# A nanobody on a helical patch of a Parabacteroides protein

The surface this binder covers is mostly helical, with a little strand and loop, and it mixes aromatic rings with acidic and basic side chains. It belongs to a glycosyl hydrolase family 28-related protein from Parabacteroides distasonis, and the sequence shown may be just one domain.

Target: MKMIDVSKVRVFRGSLFVLLMLFMRIGWASNDDSTYNIVDFGAKGDGITDNTQFINRTIEACSLRGGGTVIIPEGTFLTGSILLKSKVNLFLESNAVVKGINNLEKYRSISDLNQDEAYYKVKPRNWNKALLLGDQVEGVSITGEGVIDGAHIQDKKGEEGMRGPHILSFVEIERD

Starting nanobody (VHH): EVQLVESGGGLVQAGGSLRLSCVASGITISDKIMAWYRQPPGNERDWVATIIDEGTYYADSVKGRFTVSRDNAKNTLYLQMNSLEPEDTATYYCWDAPSKIWGQGTLVTVSS

Backbone model:
Amino acid sequence: MKMIDVSKVRVFRGSLFVLLMLFMRIGWASNDDSTYNIVDFGAKGDGITDNTQFINRTIEACSLRGGGTVIIPEGTFLTGSILLKSKVNLFLESNAVVKGINNLEKYRSISDLNQDEAYYKVKPRNWNKALLLGDQVEGVSITGEGVIDGAHIQDKKGEEGMRGPHILSFVEIERD
Amino acid sequence: EVQLVESGGGLVQAGGSLRLSCVASGITISDKIMAWYRQPPGNERDWVATIIDEGTYYADSVKGRFTVSRDNAKNTLYLQMNSLEPEDTATYYCWDAPSKIWGQGTLVTVSS
């Protein structure tokens, strides 16, 4: 699996919530020691707390242990950019909502994260701000019955083409 | 059968210290995701600290004052609480994430 495994994406323009139905791609669980709940790393599903650091620290902890499943439990978890890592599956339980913060400053692009010019000798620049970022990751999936609700940012300056963050932004692993 | 038994709570003046212990039986806690939670009177349980392998993580309200650790030989999780404040008053619970088991709790009361 070279890319994020997302079965369906529905995006409405404007301020409406986007319901993203993700199909389950996870088989039966075989090792509870590889399961990481974001609440155990400080996340709060209260729809108010900025969970960006807590979600990302959970993913990082999971990745450092060789991968596994990061659980988003029931609740509304407000967040900016989530940095996906290889071999980490993001699982949204029933009634889990990952909700993008309505502030573009809370989002990153892959080019924001990579300042080494040697990187760009083999990779394209990517300035797309996104809720979910994958920089040369593999074995990633987003599964479960929850909802990913992207940001709804109004452009009051009238800049043409300015939009809220993308749901997903990826840079592929280099072909060999 | 998995059991978690907390101890070390009590009454302490503000600025004081306590060390809580959580003794596990029926499981080995080395390499497990273990956490401390607390429930202030009349409130919901709040996350305090988590330990996993070499990593420790803390709620902002306790960072720099509390330290989570474990002794694998004793199968015991610890919470060292320093510079205690009245807002730290709560029942403290040990949590074993894989088995989803709570301890019975130990009450900490911090007086001014």
């Amino acid at each position: 699996m070279k890319m994020i495994d997302v079965s369906k994406v529905r995006v409405f323009r404007g301020s409406l919530f986007v319901l993203l139905m993700l199909f389950m791609r996870i088989g039966w669980a075989s090792n509870d020691d590889s399961t990481y709940n974001i609440v155990d790393f400080g996340a709060k599903g209260d729809g108010i707390t900025d969970n960006t650091q807590f979600i990302n620290r959970t993913i990082e902890a999971c990745s450092l242990r060789g991968g596994g499943t990061v659980i988003i439990p029931e609740g509304t978890f407000l967040t900016g950019s989530i940095l996906l890592k290889s071999k980490v599956n993001l699982f949204l339980e029933s009634n889990a909502v990952v909700k993008g913060i309505n502030n573009l400053e809370k989002y990153r692009s892959i080019s924001d994260l990579n300042q080494d010019e040697a990187y760009y000798k083999v990779k394209p620049r990517n300035w797309n701000k996104a809720l979910l970022l994958g920089d040369q990751v593999e074995g990633v999936s987003i599964t479960g019955e929850g909802v990913i609700d992207g940001a709804h940012i109004q452009d009051k300056k009238g800049e043409e083409g300015m939009r809220g963050p993308h749901i997903l932004s990826f840079v592929e692993i280099e072909r060999d | 059968e998995v059991q978690l038994v907390e101890s070390g709570g009590g009454l302490v003046q503000a600025g004081g210290s306590l060390r809580l212990s959580c003794v596990a039986s029926g499981i080995t806690i080395s390499d497990k995701i273990m956490a401390w939670y607390r429930q202030p009177p009349g409130n919901e349980r709040d996350w305090v600290a988590t330990i996993i392998d070499e990593g420790t993580y803390y709620a902002d309200s306790v960072k720099g004052r509390f330290t989570v650790s474990r002794d694998n030989a004793k199968n015991t999780l610890y919470l060292q609480m320093n510079s205690l404040e009245p807002e730290d008053t709560a029942t403290y619970y040990c949590w074993d994430a894989p088995s989803k088991i709570w301890g019975q709790g130990t009450l900490v009361t911090v007086s001014s």

Residues are numbered sequentially along each chain, not by an antibody scheme. All structures here are models, and every verdict on binding is a prediction drawn from them, not a measurement.

At the outset, the target's Asp40 forms hydrogen bonds with the binder's framework residues Tyr37 and Trp47, with Thr50 in CDR2 and with Trp95 in CDR3. The target's Arg65 makes a salt bridge to binder Asp53 and a backbone hydrogen bond with binder Asp31. Its Tyr36 and Phe41 offer rings to lean against. Each variant mutates the binder and is compared with the running best.

## CDR2 and CDR1 at the target's aromatic rings

Carrying p.Ile52Val, the binder is predicted to bind better than the starting design. In CDR2, Ile52 lies against target Tyr36 and Arg65. Valine, one carbon smaller, keeps Arg65 and exchanges Tyr36 for Phe41, which binder Thr50 now reaches too. The smaller side chain may let the loop settle closer. This variant becomes the running best.

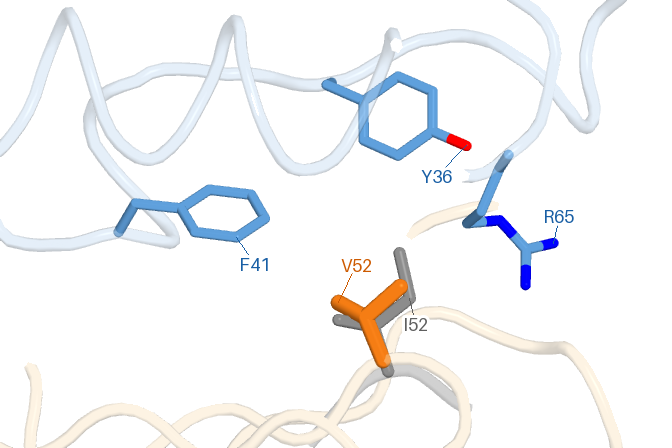
The p.Ile52Val site with target Tyr36, Phe41 and Arg65, showing the old side chain in gray, the new one in orange and target residues in blue. These views use one predicted model apiece and draw its polar contacts as dashes; the discussion ignores those that don't recur across predictions.

Computed for p.Ile33Phe: much weaker binding to the target. Ile33, in CDR1, rests on target Tyr36. With phenylalanine the binder cannot be placed reliably, so there are no new contacts to read. A rigid ring may be too bulky here, and isoleucine stays.

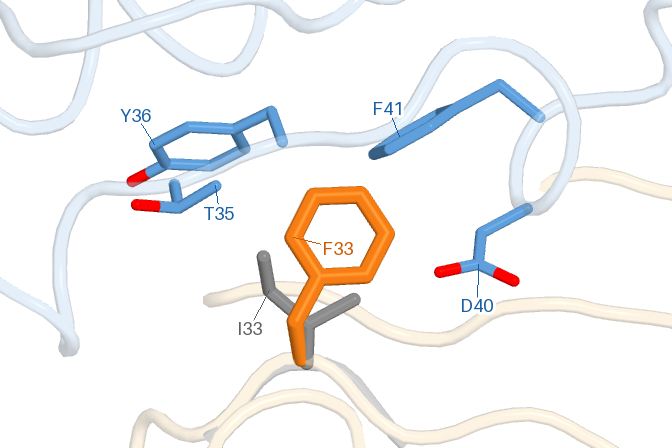
The p.Ile33Phe variant overlaid on the earlier design's pose, near target Tyr36, Asp40 and Phe41.

For predicted binding to the target, p.Tyr57Trp is detrimental. The binder's Tyr57, in CDR2, lies against the target's Phe41 and Arg57, and tryptophan meets the same partners. The contacts do not explain the loss, though the larger ring may fit less neatly. Tyrosine is retained.

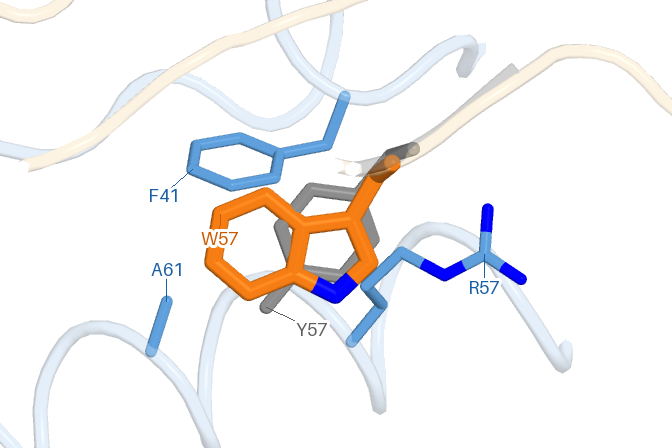
The p.Tyr57Trp site beside target Phe41, Arg57 and Ala61.

## CDR2 along the helix bearing Arg65

With p.Gly55Leu, the binder is expected to bind better than the running best. Gly55 has no lasting contact with the target, whereas leucine just grazes target Leu64. A little added hydrophobic contact could help, although so light a touch is an uncertain explanation. The mutation is carried forward alongside Val52.

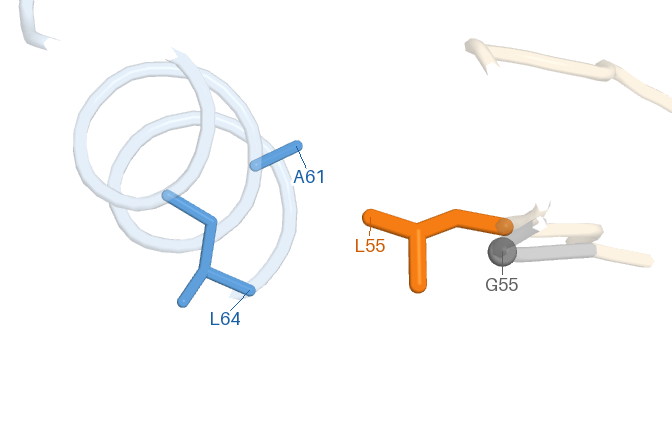
The p.Gly55Leu site with target Ala61 and Leu64.

The prediction for p.Val52Phe is far weaker binding. Valine touches target Phe41 and Arg65, while phenylalanine keeps Arg65 but moves to Tyr36, as isoleucine did. Valine fares best of the three, suggesting limited room at this position, and it is kept.

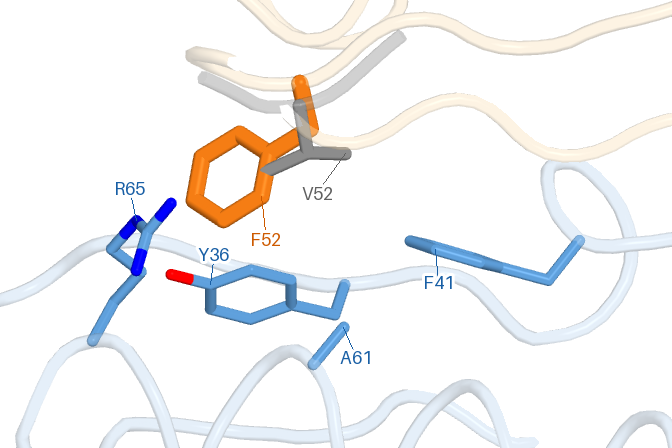
The p.Val52Phe site among target Tyr36, Phe41, Ala61 and Arg65.

## Around the target's Asp40

For modelled binding, p.Ala97Val is detrimental. Ala97, in CDR3, only brushes target Asp40, and valine presses against it more fully. More contact need not help: extra hydrocarbon beside a carboxylate may crowd its hydrogen bonds or shut out water. Alanine stays.

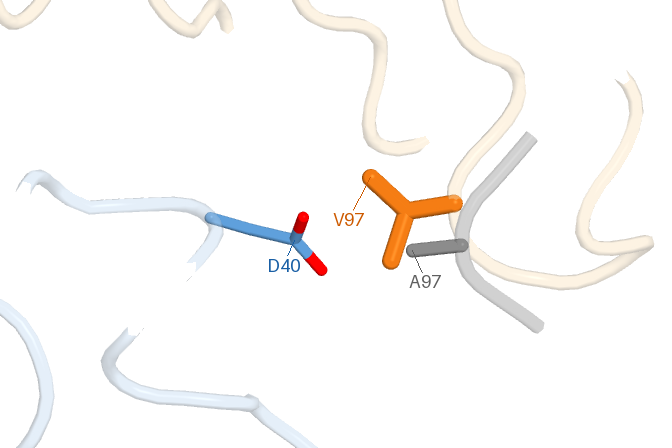
The p.Ala97Val site next to target Asp40.

Carrying p.Thr50Ser, the binder is predicted to bind worse than the running best. Thr50 hydrogen-bonds to the backbone of target Asp40 and touches Phe41. Serine preserves the hydrogen bond but loses the contact with the ring. Threonine's methyl group probably fills space or steadies the hydroxyl, and the mutation is dropped.

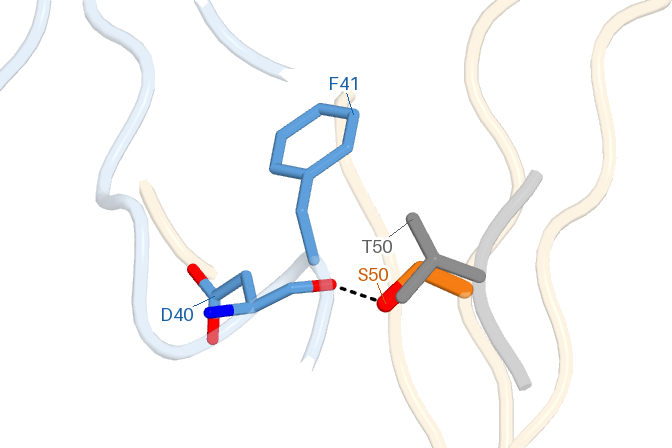
The p.Thr50Ser site with target Asp40 and Phe41.

Computed for p.Ile33Leu: tighter binding to the target. The binder's residue 33 leaves target Tyr36 and settles against Asp40 and Phe41. Binder Lys32 gains contact with target Asp33, while binder Thr50 and Val52 lose theirs with Phe41. Leucine has the volume of isoleucine but branches farther from the backbone, so shape is the likely cause of this rearrangement. Leu33 joins Val52 and Leu55 in the running best.

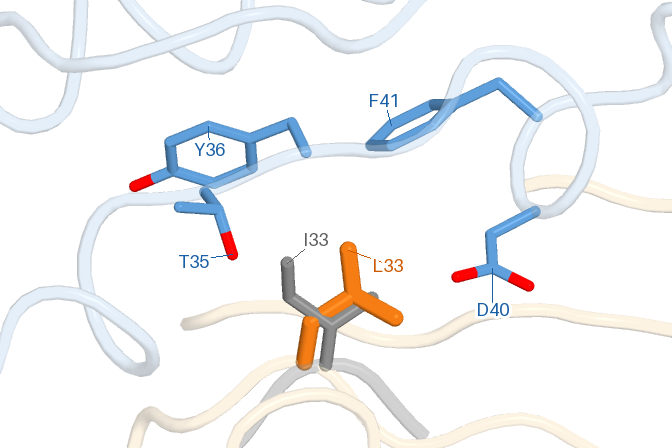
The p.Ile33Leu site near target Tyr36, Asp40 and Phe41.

For predicted binding, p.Thr50Asp is strongly detrimental. Threonine donates a hydrogen bond to the backbone of target Asp40, and with aspartate the model finds no dependable arrangement of the complex. A charged carboxylate cannot act as that donor, and the nearby Asp40 would probably repel it. Threonine remains.

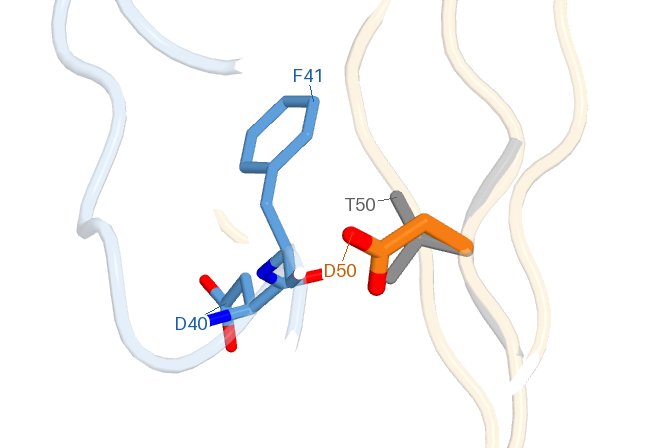
The p.Thr50Asp variant superposed on the earlier design's pose, with target Asp40 and Phe41.

## CDR3 and CDR1 near the target's Asp32 and Asp33

With p.Pro98Leu, the binder is expected to bind about as well as the running best. Proline and leucine at this CDR3 position both rest against target Asp32. Binder Lys32 loses its contact with target Asp33, including a salt bridge present in the running best. That pairing may therefore be worth little, or its loss may be offset elsewhere. Pro98 is kept.

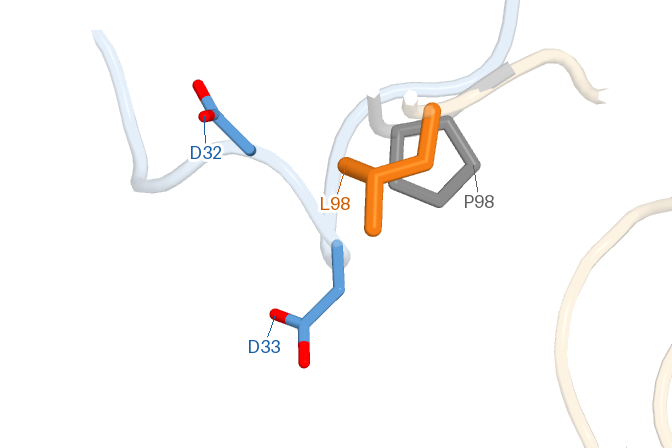
The p.Pro98Leu site with target Asp32 and Asp33.

The model gives p.Leu33Pro much weaker binding. Proline gives up leucine's contacts with target Asp40 and Phe41 and sits against Tyr36. Binder Thr50 and Val52 regain Phe41, while binder Lys32 parts from target Asp33, salt bridge included. This resembles the Ile33 arrangement, so the contacts alone may not account for so large a drop. Proline could also strain the backbone or remove one of its hydrogen bonds. Leucine stays.

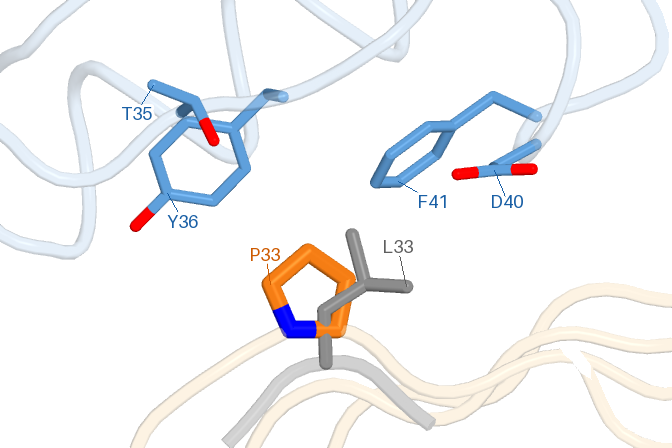
The p.Leu33Pro site near target Tyr36, Asp40 and Phe41.

## CDR2 from Thr50 to Tyr57

For computed binding, p.Tyr57Leu is highly detrimental. Tyrosine spans target Phe41 and Arg57, but the leucine variant yields no trustworthy binding geometry. Hydrophobicity alone seems insufficient, perhaps because a flat ring suits both an aromatic neighbour and an arginine. The running best is unchanged.

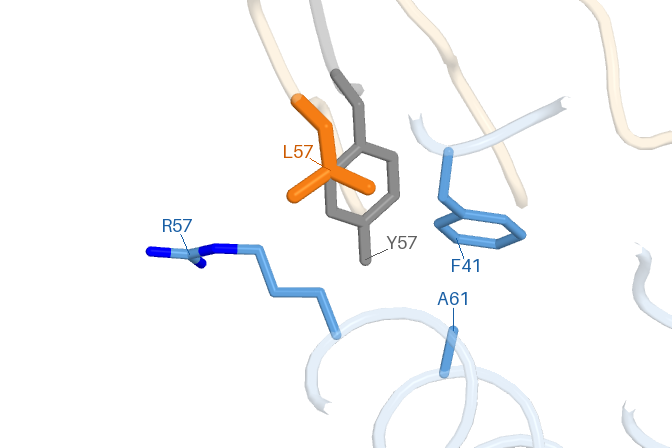
The p.Tyr57Leu site with target Phe41, Arg57 and Ala61.

Carrying p.Tyr57Glu, the binder is predicted to bind far worse than the running best. Glutamate still touches target Phe41, but it loses target Arg57 and forms no salt bridge with it. Binder Lys63 also comes close to that arginine, bringing positive charges together. Both the missing ring and this repulsion may contribute, and tyrosine is retained.

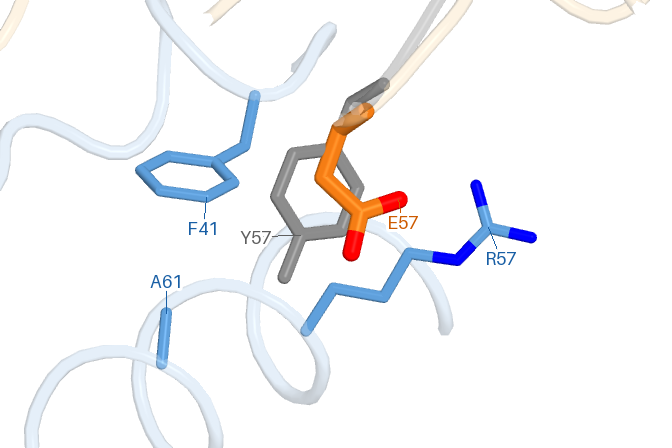
The p.Tyr57Glu site beside target Phe41, Arg57 and Ala61.

Computed for p.Glu54Arg: essentially unaltered binding to the target. Neither side chain makes a persistent contact with the target, which probably explains why reversing the charge matters so little. Glu54 stays.

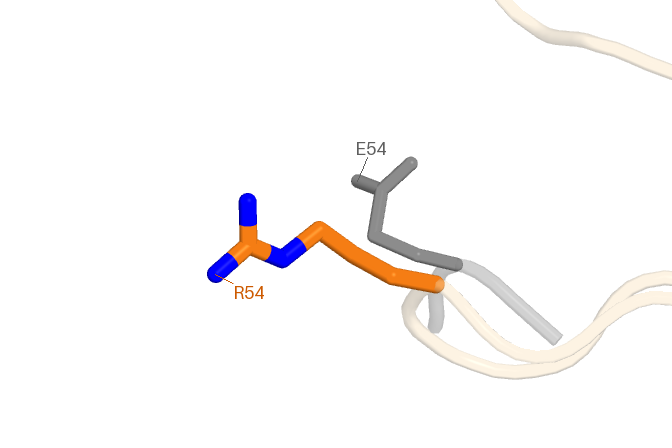
The p.Glu54Arg site, with no target residue near enough to be drawn.

For predicted binding, p.Thr50Gly is severely detrimental. Glycine removes the hydroxyl that bonds to the backbone of target Asp40, and the model no longer settles on a credible complex. Serine keeps that bond and showed a smaller loss, which points to the hydroxyl as important, though glycine may also loosen the backbone. Threonine is kept.

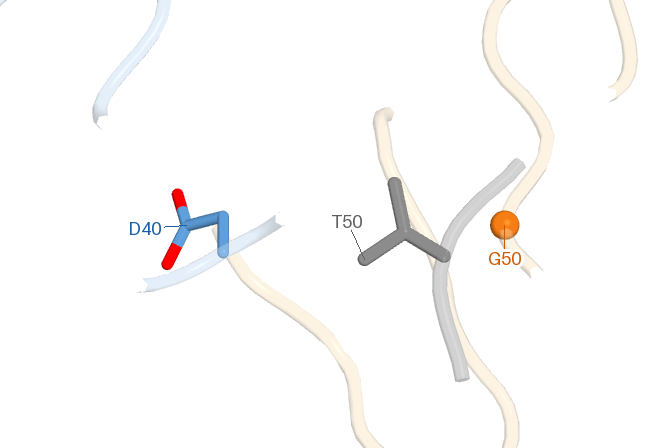
The p.Thr50Gly site next to target Asp40.

## The interface as a whole

The best design overall carries p.Ile33Leu + p.Ile52Val + p.Gly55Leu. It is predicted to bind far better than the starting nanobody, and its interface is modelled with confidence. In this model, binder Leu55 lies against target Ala61, and Val52 against Arg65.

Final nanobody: EVQLVESGGGLVQAGGSLRLSCVASGITISDKLMAWYRQPPGNERDWVATIVDELTYYADSVKGRFTVSRDNAKNTLYLQMNSLEPEDTATYYCWDAPSKIWGQGTLVTVSS

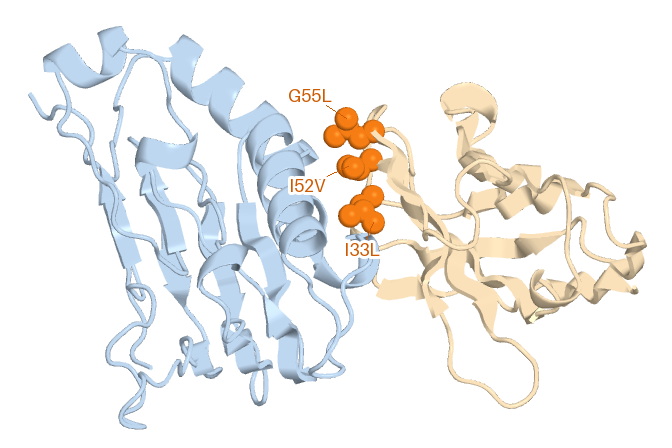
The final complex, with the target in pale blue, the binder in pale orange and the side chains that differ from the start as orange spheres.

The predictions favor a binder that surrounds target Asp40 with hydrogen bonds, here from Tyr37, Trp47, Thr50 and Trp95, and meets target Arg65 with Asp53 and Asp31. Of these binder positions only 50 was varied, and it prefers threonine, with both hydroxyl and methyl. Over target Phe41, the predictions favor leucine at binder position 33 and tyrosine at 57. Along the Arg65 helix, they favor a compact valine at 52 and leucine over glycine at 55.

Binder positions 54 and 98 tolerate the replacements tried. The choices to avoid, by these predictions, are phenylalanine at 33 or 52, proline at 33, serine and especially aspartate or glycine at 50, tryptophan and especially leucine or glutamate at 57, and added bulk at 97 beside the target's Asp40.